Nanobody design against a PaaI family thioesterase

The target is a PaaI family thioesterase from Alloalcanivorax. The site lies mostly on its beta strands, where valines and small polar residues sit among glutamates and arginines. Every structure and binding outcome here comes from computation, with nothing measured.

Target sequence: MGQFDRIAEMMTPPFLRLLGVETVSIESGRVVSRLPVREALHQQNGYVHAGAVGTLADHTAGAAAGTLLDDAHMPLTAEYKVNMLRPALGVALVCEATVLKAGRALTVAESEVFAEDEQGQRKLIAKATVTLAIVPVR

Starting nanobody: EVQLVESGGGQVETGGSLRLSCQASGSTFSLYSMAWFRQRPGKEREFVATISAKELTTTYGSSVKGRFTISRDNAKSTVYLQMNSLKPEDTAVYYCYAYRRGSASWGQGTQVTVSS

Computed backbone of the complex, before any changes:
């Protein structure tokens, strides 16, 4: 039984499974996820669609916030902003999300998205700031 | 950069146990989060388990929770996957994965076959 098995389950809702998001690492306040690139994720020029990049950044940040909560609370995204820094080209995207501030009502997290090449080398392609509302689980 | 070599795969009967190992070399092992993934025949690769670098926190995929245990021995630069109560559905190539900021590596995989 892993401390963050609940968070790993949060990484597999139907939309994340449709995209193919994988868990890489889960620690207190820090989650790493990976998205293998395939044709269905491309936009018209062959780069990974900004929607996929945004979903990866947002969801991974939510998971990072979730690691700091008990099972009576959950994070819900209130807003996020993603700056696209480079074209999303690679065999996978890797997202590192870290909690910057965990308050009672709000948590602020940051996601960095990297494109990984065939050799495992990574370039930063996007950065997001994510604000999560902390709400009771129903 | 870290290089990863899996071992311990093979054929085992339903209900049996198997222990996979992944030996790391070429970099400081203790800085890496280590994970196991698997690819079942005709399926996408899926997350199995991860153990973090600093907190040594373990996390499991729902299909293996309660049956598999990930562990690491930093002195031997090795991560393990203890697989108990094996089912035919666990038949897959199992991959070791090492992650830290700025570096990631995959092993080449080891085959696990669970016979009925």
């Amino acid at each position: 039984m892993g401390q963050f098995d609940r968070i790993a389950e949060m990484m597999t809702p139907p939309f994340l499974r449709l995209l193919g998001v994988e868990t890489v690492s889960i620690e207190s306040g820090r989650v790493v996820s990976r998205l293998p690139v395939r044709e269905a994720l491309h936009q018209q020029n062959g780069y990974v669609h900004a929607g996929a990049v945004g979903t990866l950044a947002d969801h991974t940040a939510g998971a990072a916030a979730g690691t700091l909560l008990d099972d009576a609370h959950m994070p819900l995204t209130a807003e996020y902003k993603v700056n696209m820094l480079r074209p999303a080209l690679g065999v996978a995207l890797v997202c590192e999300a870290t909690v910057l501030k965990a308050g009672r009502a709000l948590t602020v997290a940051e996601s960095e998205v990297f494109a990984e090449d065939e050799q495992g080398q990574r370039k930063l392609i996007a950065k997001a700031t994510v604000t999560l509302a902390i709400v009771p689980v129903r | 950069e870290v290089q990863l070599v899996e071992s311990g795969g093979g054929q085992v009967e339903t209900g049996g146990s198997l222990r996979l190992s992944c030996q790391a070399s070429g970099s400081t092992f203790s800085l890496y989060s280590m994970a196991w993934f698997r690819q079942r025949p005709g399926k996408e690769r899926e997350f199995v388990a991860t153990i973090s670098a600093k907190e040594l926190t373990t996390t499991y995929g729902s299909s293996v929770k309660g049956r598999f245990t990930i562990s690491r021995d930093n002195a031997k630069s090795t991560v393990y996957l203890q697989m108990n109560s094996l089912k035919p559905e666990d038949t897959a190539v199992y991959y070791c994965y090492a992650y830290r900021r700025g570096s990631a590596s995959w092993g080449q995989g080891t085959q696990v076959t669970v016979s009925s």

Numbering runs sequentially along each chain, not by an antibody scheme. Each step mutates the template, meaning the best nanobody so far.

Step 1. Mutating serine 33 to asparagine in CDR1 and threonine 57 to leucine in CDR2 sharply decreases predicted affinity. In the template, Ser33 hydrogen-bonds to target Ser25 and Thr57 rests against target Phe4. The variant cannot be placed reliably. Either larger side chain may crowd the interface, and neither is kept.

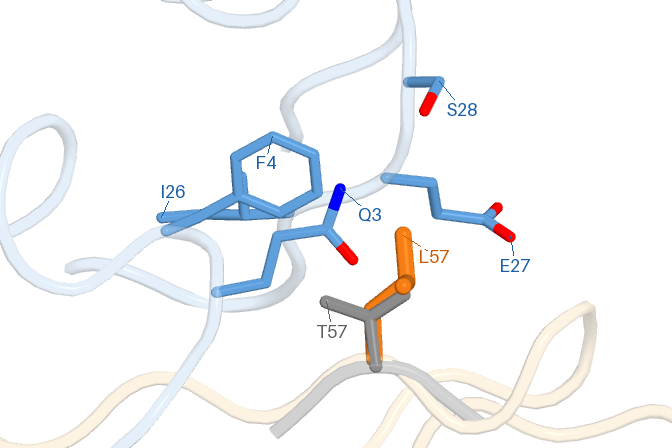
Threonine 57 to leucine, overlaid on the template pose, with the old side chain gray, the new one orange, and target residues including Phe4 and Ile26 blue. Here and below, any dashes link polar atoms that lie close in one sampled model; the text goes by what most predictions agree on, which may be fewer bonds.

Step 2. Changing lysine 54 to histidine in CDR2 is predicted to diminish binding greatly. Lys54 only grazes target Glu27, yet the variant has no dependable pose. A positive charge near that glutamate may matter even without close contact. Lys54 stays.

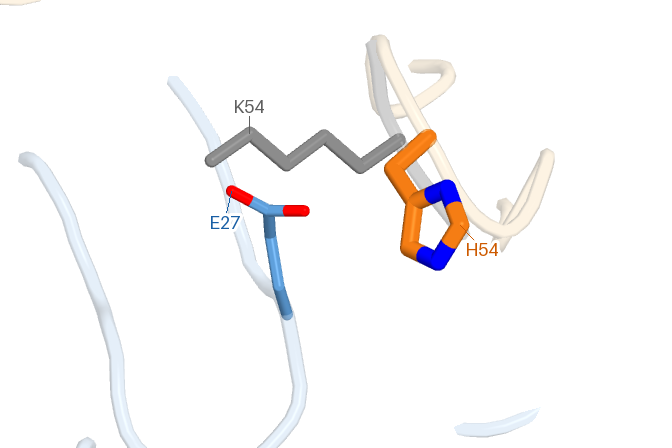
Lysine 54 to histidine beside target Glu27, overlaid on the template pose.

Step 3. With glutamate 55 to threonine in CDR2 and tyrosine 99 to methionine in CDR3, predicted affinity decreases steeply. Binder Glu55 hydrogen-bonds to the backbone and side chain of target Ser28, despite the like charge of target Glu27 nearby. Binder Tyr99 covers target Val24, Val32 and Val94 and hydrogen-bonds to Glu96 and Arg122. No convincing complex forms, perhaps because threonine lacks the reach or methionine the hydroxyl, and the template stands.

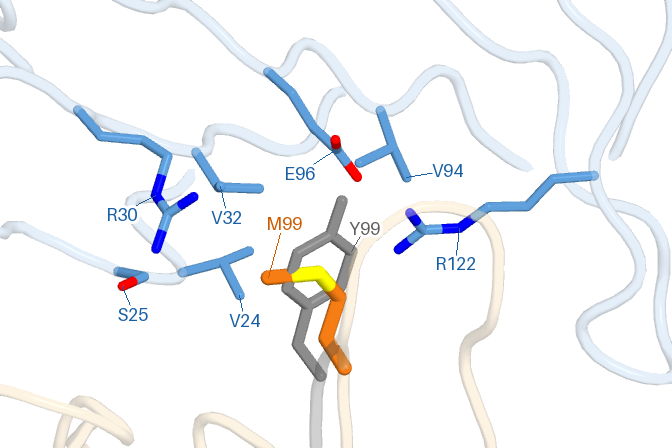
Tyrosine 99 to methionine among target Val24, Val32, Val94, Glu96 and Arg122.

Step 4. Mutating serine 33 to alanine increases predicted affinity. The hydrogen bond to target Ser25 gives way to faint contact with Val24 and Ser25. The contacts do not explain the gain, but they suggest that this bond is dispensable. Ala33 enters the template.

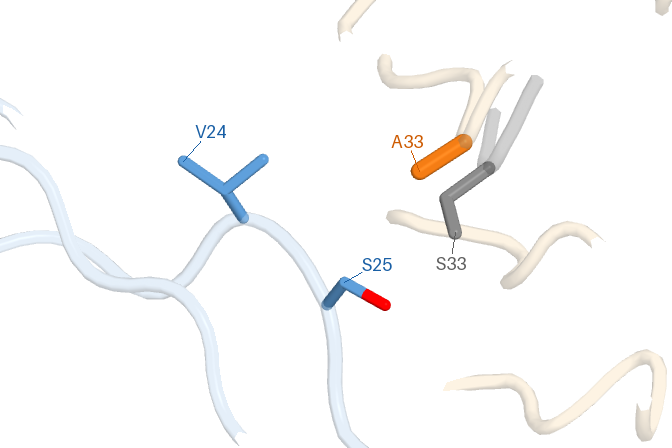
Serine 33 to alanine near target Val24 and Ser25.

Step 5. Together, threonine 50 to asparagine in CDR2 and tyrosine 99 to histidine are predicted to boost binding. Asn50 stays against target Val24 without threonine's hydrogen bond to its backbone, and His99 retains only glancing contacts. In the binder framework, Phe47 gains a backbone hydrogen bond to target Glu22 and contact with Val24, while Phe37 moves from target Glu22 to Arg34. This closer framework fit may outweigh the losses, which include backbone bonds from binder Lys54 and Glu55 to target Glu27. Both mutations are carried forward, their separate effects unknown.

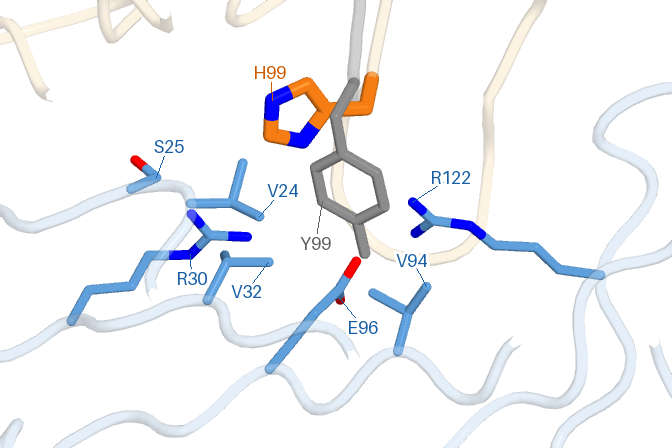
Tyrosine 99 to histidine, with target Val24, Ser25, Glu96 and Arg122.

Step 6. Changing asparagine 50 to valine and, in CDR3, alanine 104 to serine brings a large decrease in predicted affinity. Asn50 lies against target Val24, and Ala104 skims target Glu116, Gly120 and Arg122. The variant finds no reliable placement and is dropped. Position 50 may need a polar group beside the target strand, though Ser104 could also be responsible.

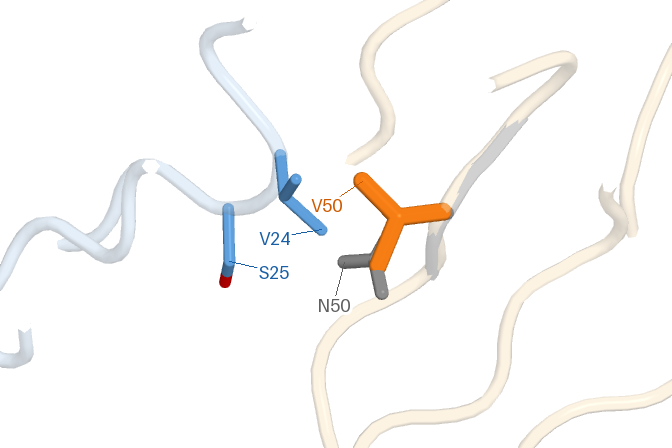
Asparagine 50 to valine by target Val24 and Ser25, overlaid on the template pose.

Step 7. The pair asparagine 50 to threonine and arginine 101 to isoleucine is predicted to diminish binding severely. Isoleucine cannot make the salt bridge from Arg101 in CDR3 to target Glu112, and the pose becomes uncertain. Since Thr50, like Asn50, contacts target Val24 in earlier templates, the lost charge is the likelier cause. The template is unchanged.

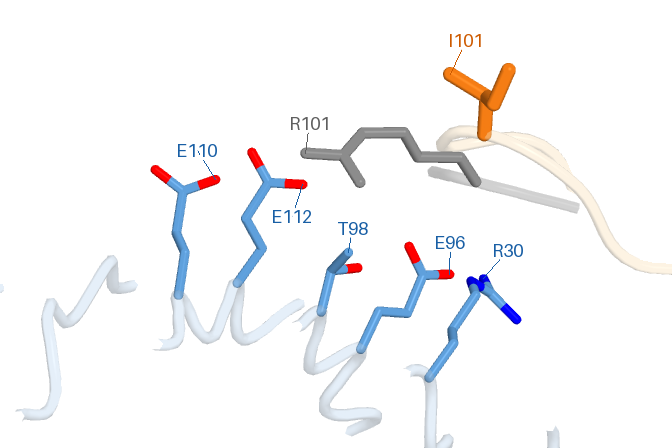
Arginine 101 to isoleucine near target Glu96, Glu110 and Glu112, overlaid on the template pose.

Step 8. On mutating tyrosine 97 to glutamate and serine 103 to valine, both in CDR3, predicted affinity decreases greatly. Tyr97 hydrogen-bonds to target Glu116 and Arg122; Glu97 forms a salt bridge with that arginine but probably repels the glutamate. Val103 loses serine's light touch on target Arg122. The nanobody shifts, separating its Arg101 from target Glu112 and its Trp106 from target Arg34. Both mutations are discarded.

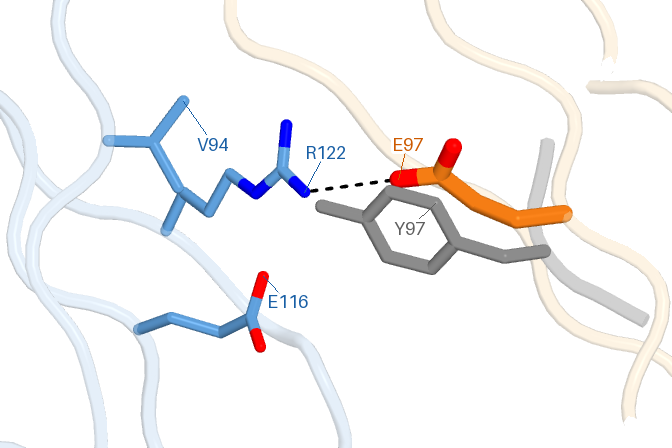
Tyrosine 97 to glutamate, with target Val94, Glu116 and Arg122.

Step 9. Changing lysine 54 to glutamine decreases predicted affinity. Both side chains merely brush target Glu27, and binder Glu55 no longer sits close to that like charge, so the contacts offer little explanation. As with histidine, the loss of longer-range attraction is a plausible cost. The template keeps lysine.

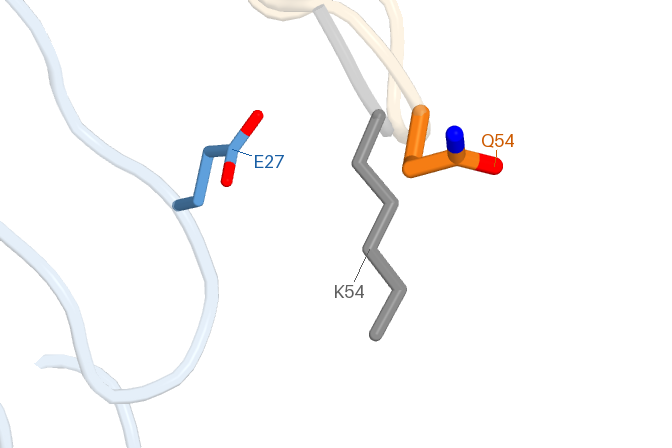
Lysine 54 to glutamine next to target Glu27.

Step 10. Combining tyrosine 97 to phenylalanine with alanine 104 to leucine is predicted to diminish binding drastically. The nanobody adopts another pose, in which neither new residue holds a lasting contact. Phenylalanine lacks the hydroxyl for bonding to target Glu116 and Arg122, and leucine may be too bulky beside target Gly120. Either could unseat the binder, and neither is retained.

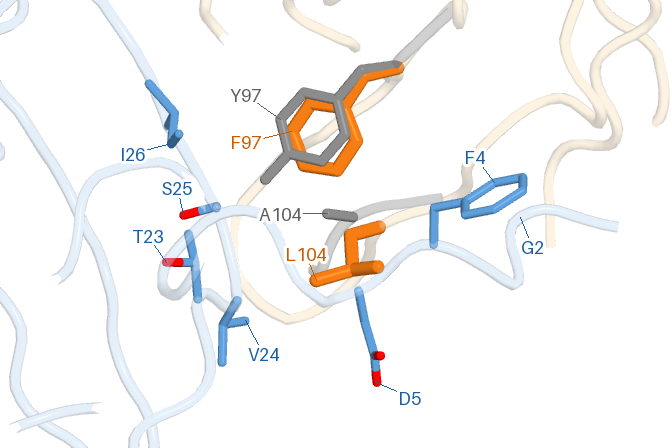
Tyrosine 97 to phenylalanine and alanine 104 to leucine, with the old binder overlaid on the new pose and target Phe4, Thr23, Val24 and Ile26 drawn.

Step 11. With alanine 33 to serine and, in CDR2, threonine 58 to proline, predicted affinity increases. Ala33 has no persistent contact in this template, and the restored serine just reaches target Ser25. Position 58 makes no steady contact before or after. Binder Asn50 gains a hydrogen bond to the target Val24 backbone as binder Thr59 loses one, and the backbones of binder Lys54 and Glu55 bond to target Glu27 again. Proline may stiffen CDR2 in a suitable shape, although it is not tested alone. Both mutations join the template.

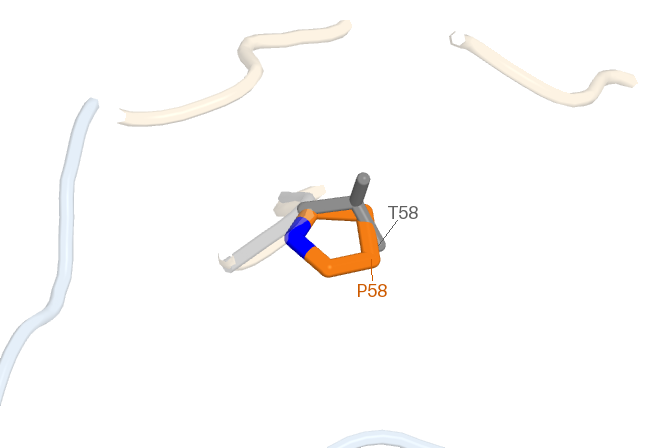
Threonine 58 to proline, with no target residue near enough to draw.

Step 12. Mutating arginine 101 to proline and glycine 102 to arginine in CDR3 is predicted to diminish binding. Arg102 takes over the salt bridge to target Glu112 and leans on Phe114, while Pro101 meets target Glu96 and makes a backbone bond to Arg122. The backbone bond from Gly102 to target Glu96 disappears, however. That bond or glycine's flexibility may be worth more than the new contacts, and the template stands.

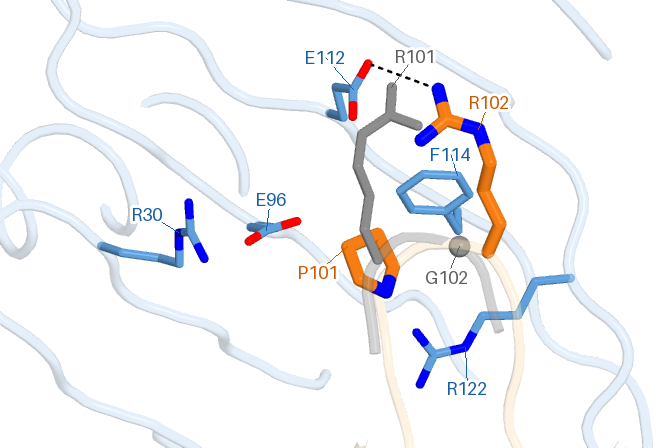
Arginine 101 to proline and glycine 102 to arginine, with target Glu96, Glu112, Phe114 and Arg122.

Step 13. Changing alanine 53 to phenylalanine in CDR2 and tyrosine 97 to alanine decreases predicted affinity sharply. Ala53 lightly touches target Glu27, where a ring may not fit, and Ala97 cannot replace tyrosine's bonds to target Glu116 and Arg122. The variant lacks a trustworthy pose and is set aside.

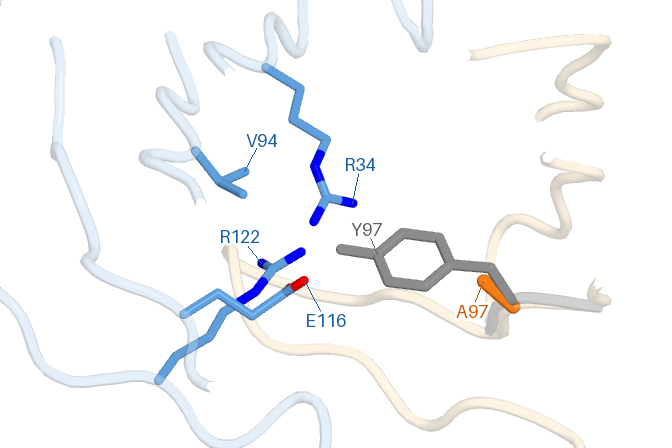
Tyrosine 97 to alanine near target Glu116 and Arg122, overlaid on the template pose.

Step 14. On its own, serine 103 to valine is predicted to diminish binding. Both residues make only marginal contact with target Arg122, which leaves the result unexplained. A beta-branched side chain may suit this part of the loop poorly. Ser103 remains.

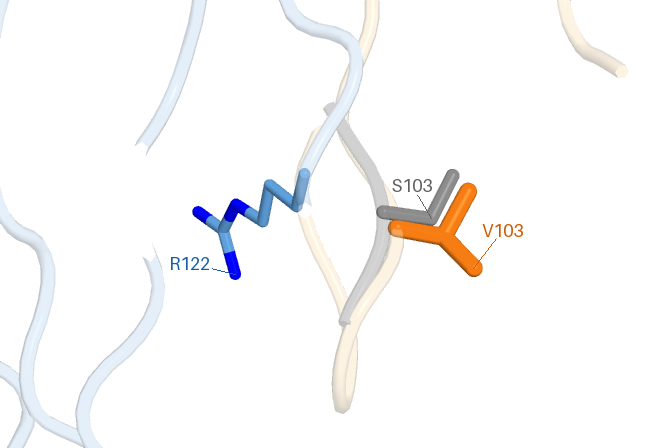
Serine 103 to valine beside target Arg122.

Step 15. With arginine 100 to proline and serine 103 to phenylalanine in CDR3, predicted affinity decreases by a wide margin. The Arg100 backbone hydrogen-bonds to target Arg122, which Ser103 also grazes. Proline could distort that backbone, or phenylalanine could crowd the loop. No clear binding mode emerges, and the template is kept.

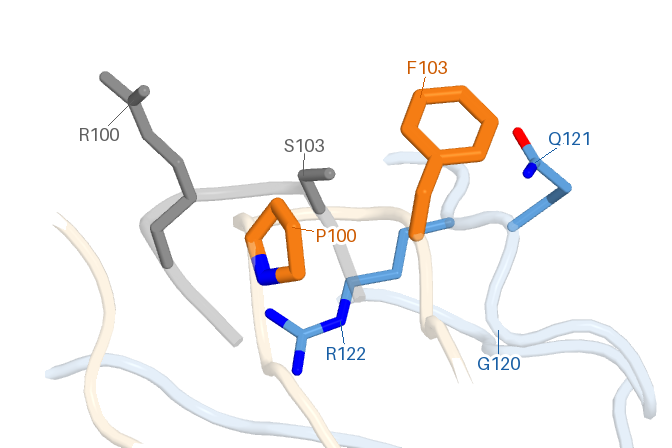
Arginine 100 to proline and serine 103 to phenylalanine near target Gly120, Gln121 and Arg122, overlaid on the template pose.

The best design is the template from step 11, with far higher predicted affinity than the start. Its net mutations are threonine 50 to asparagine, threonine 58 to proline and tyrosine 99 to histidine.

Final nanobody: EVQLVESGGGQVETGGSLRLSCQASGSTFSLYSMAWFRQRPGKEREFVANISAKELTPTYGSSVKGRFTISRDNAKSTVYLQMNSLKPEDTAVYYCYAHRRGSASWGQGTQVTVSS

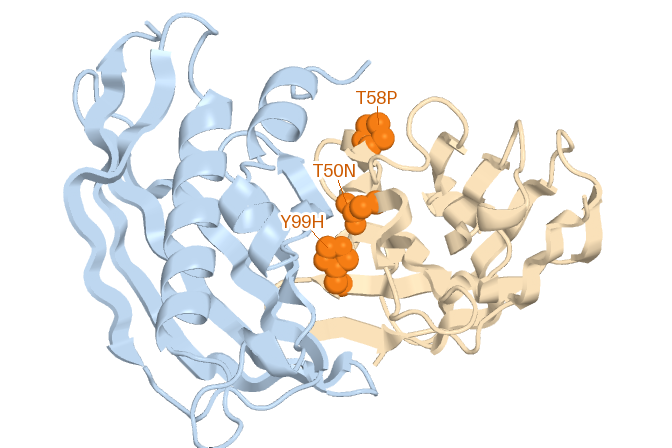
The final complex, with the target pale blue, the binder pale orange and side chains that differ from the start as orange spheres.

The predictions favor a polar CDR2 along target Val24 to Ser28, with hydrogen bonds from binder Asn50, Ser52, Glu55 and the Lys54 backbone. Lysine is preferred at 54, probably for its charge, and Pro58 may support the loop. Binder Thr57 and Thr59 cover nonpolar target residues, while framework aromatics add packing: Phe47 against target Glu22 and Val24, and Phe37 and Trp106 against target Arg34.

In CDR3, they favor a hydrogen-bonding tyrosine at 97 for target Glu116 and Arg122, a positive side chain at 101 for target Glu112, and backbone bonds from Arg100 and Gly102. Position 99 can give up extensive contacts, at least as histidine alongside Asn50. They disfavor replacing Lys54 or putting valine at 103 and, on the less certain evidence of paired mutations, valine at 50, an acid at 97, proline at 100 or 101, and added bulk at 53 or 104.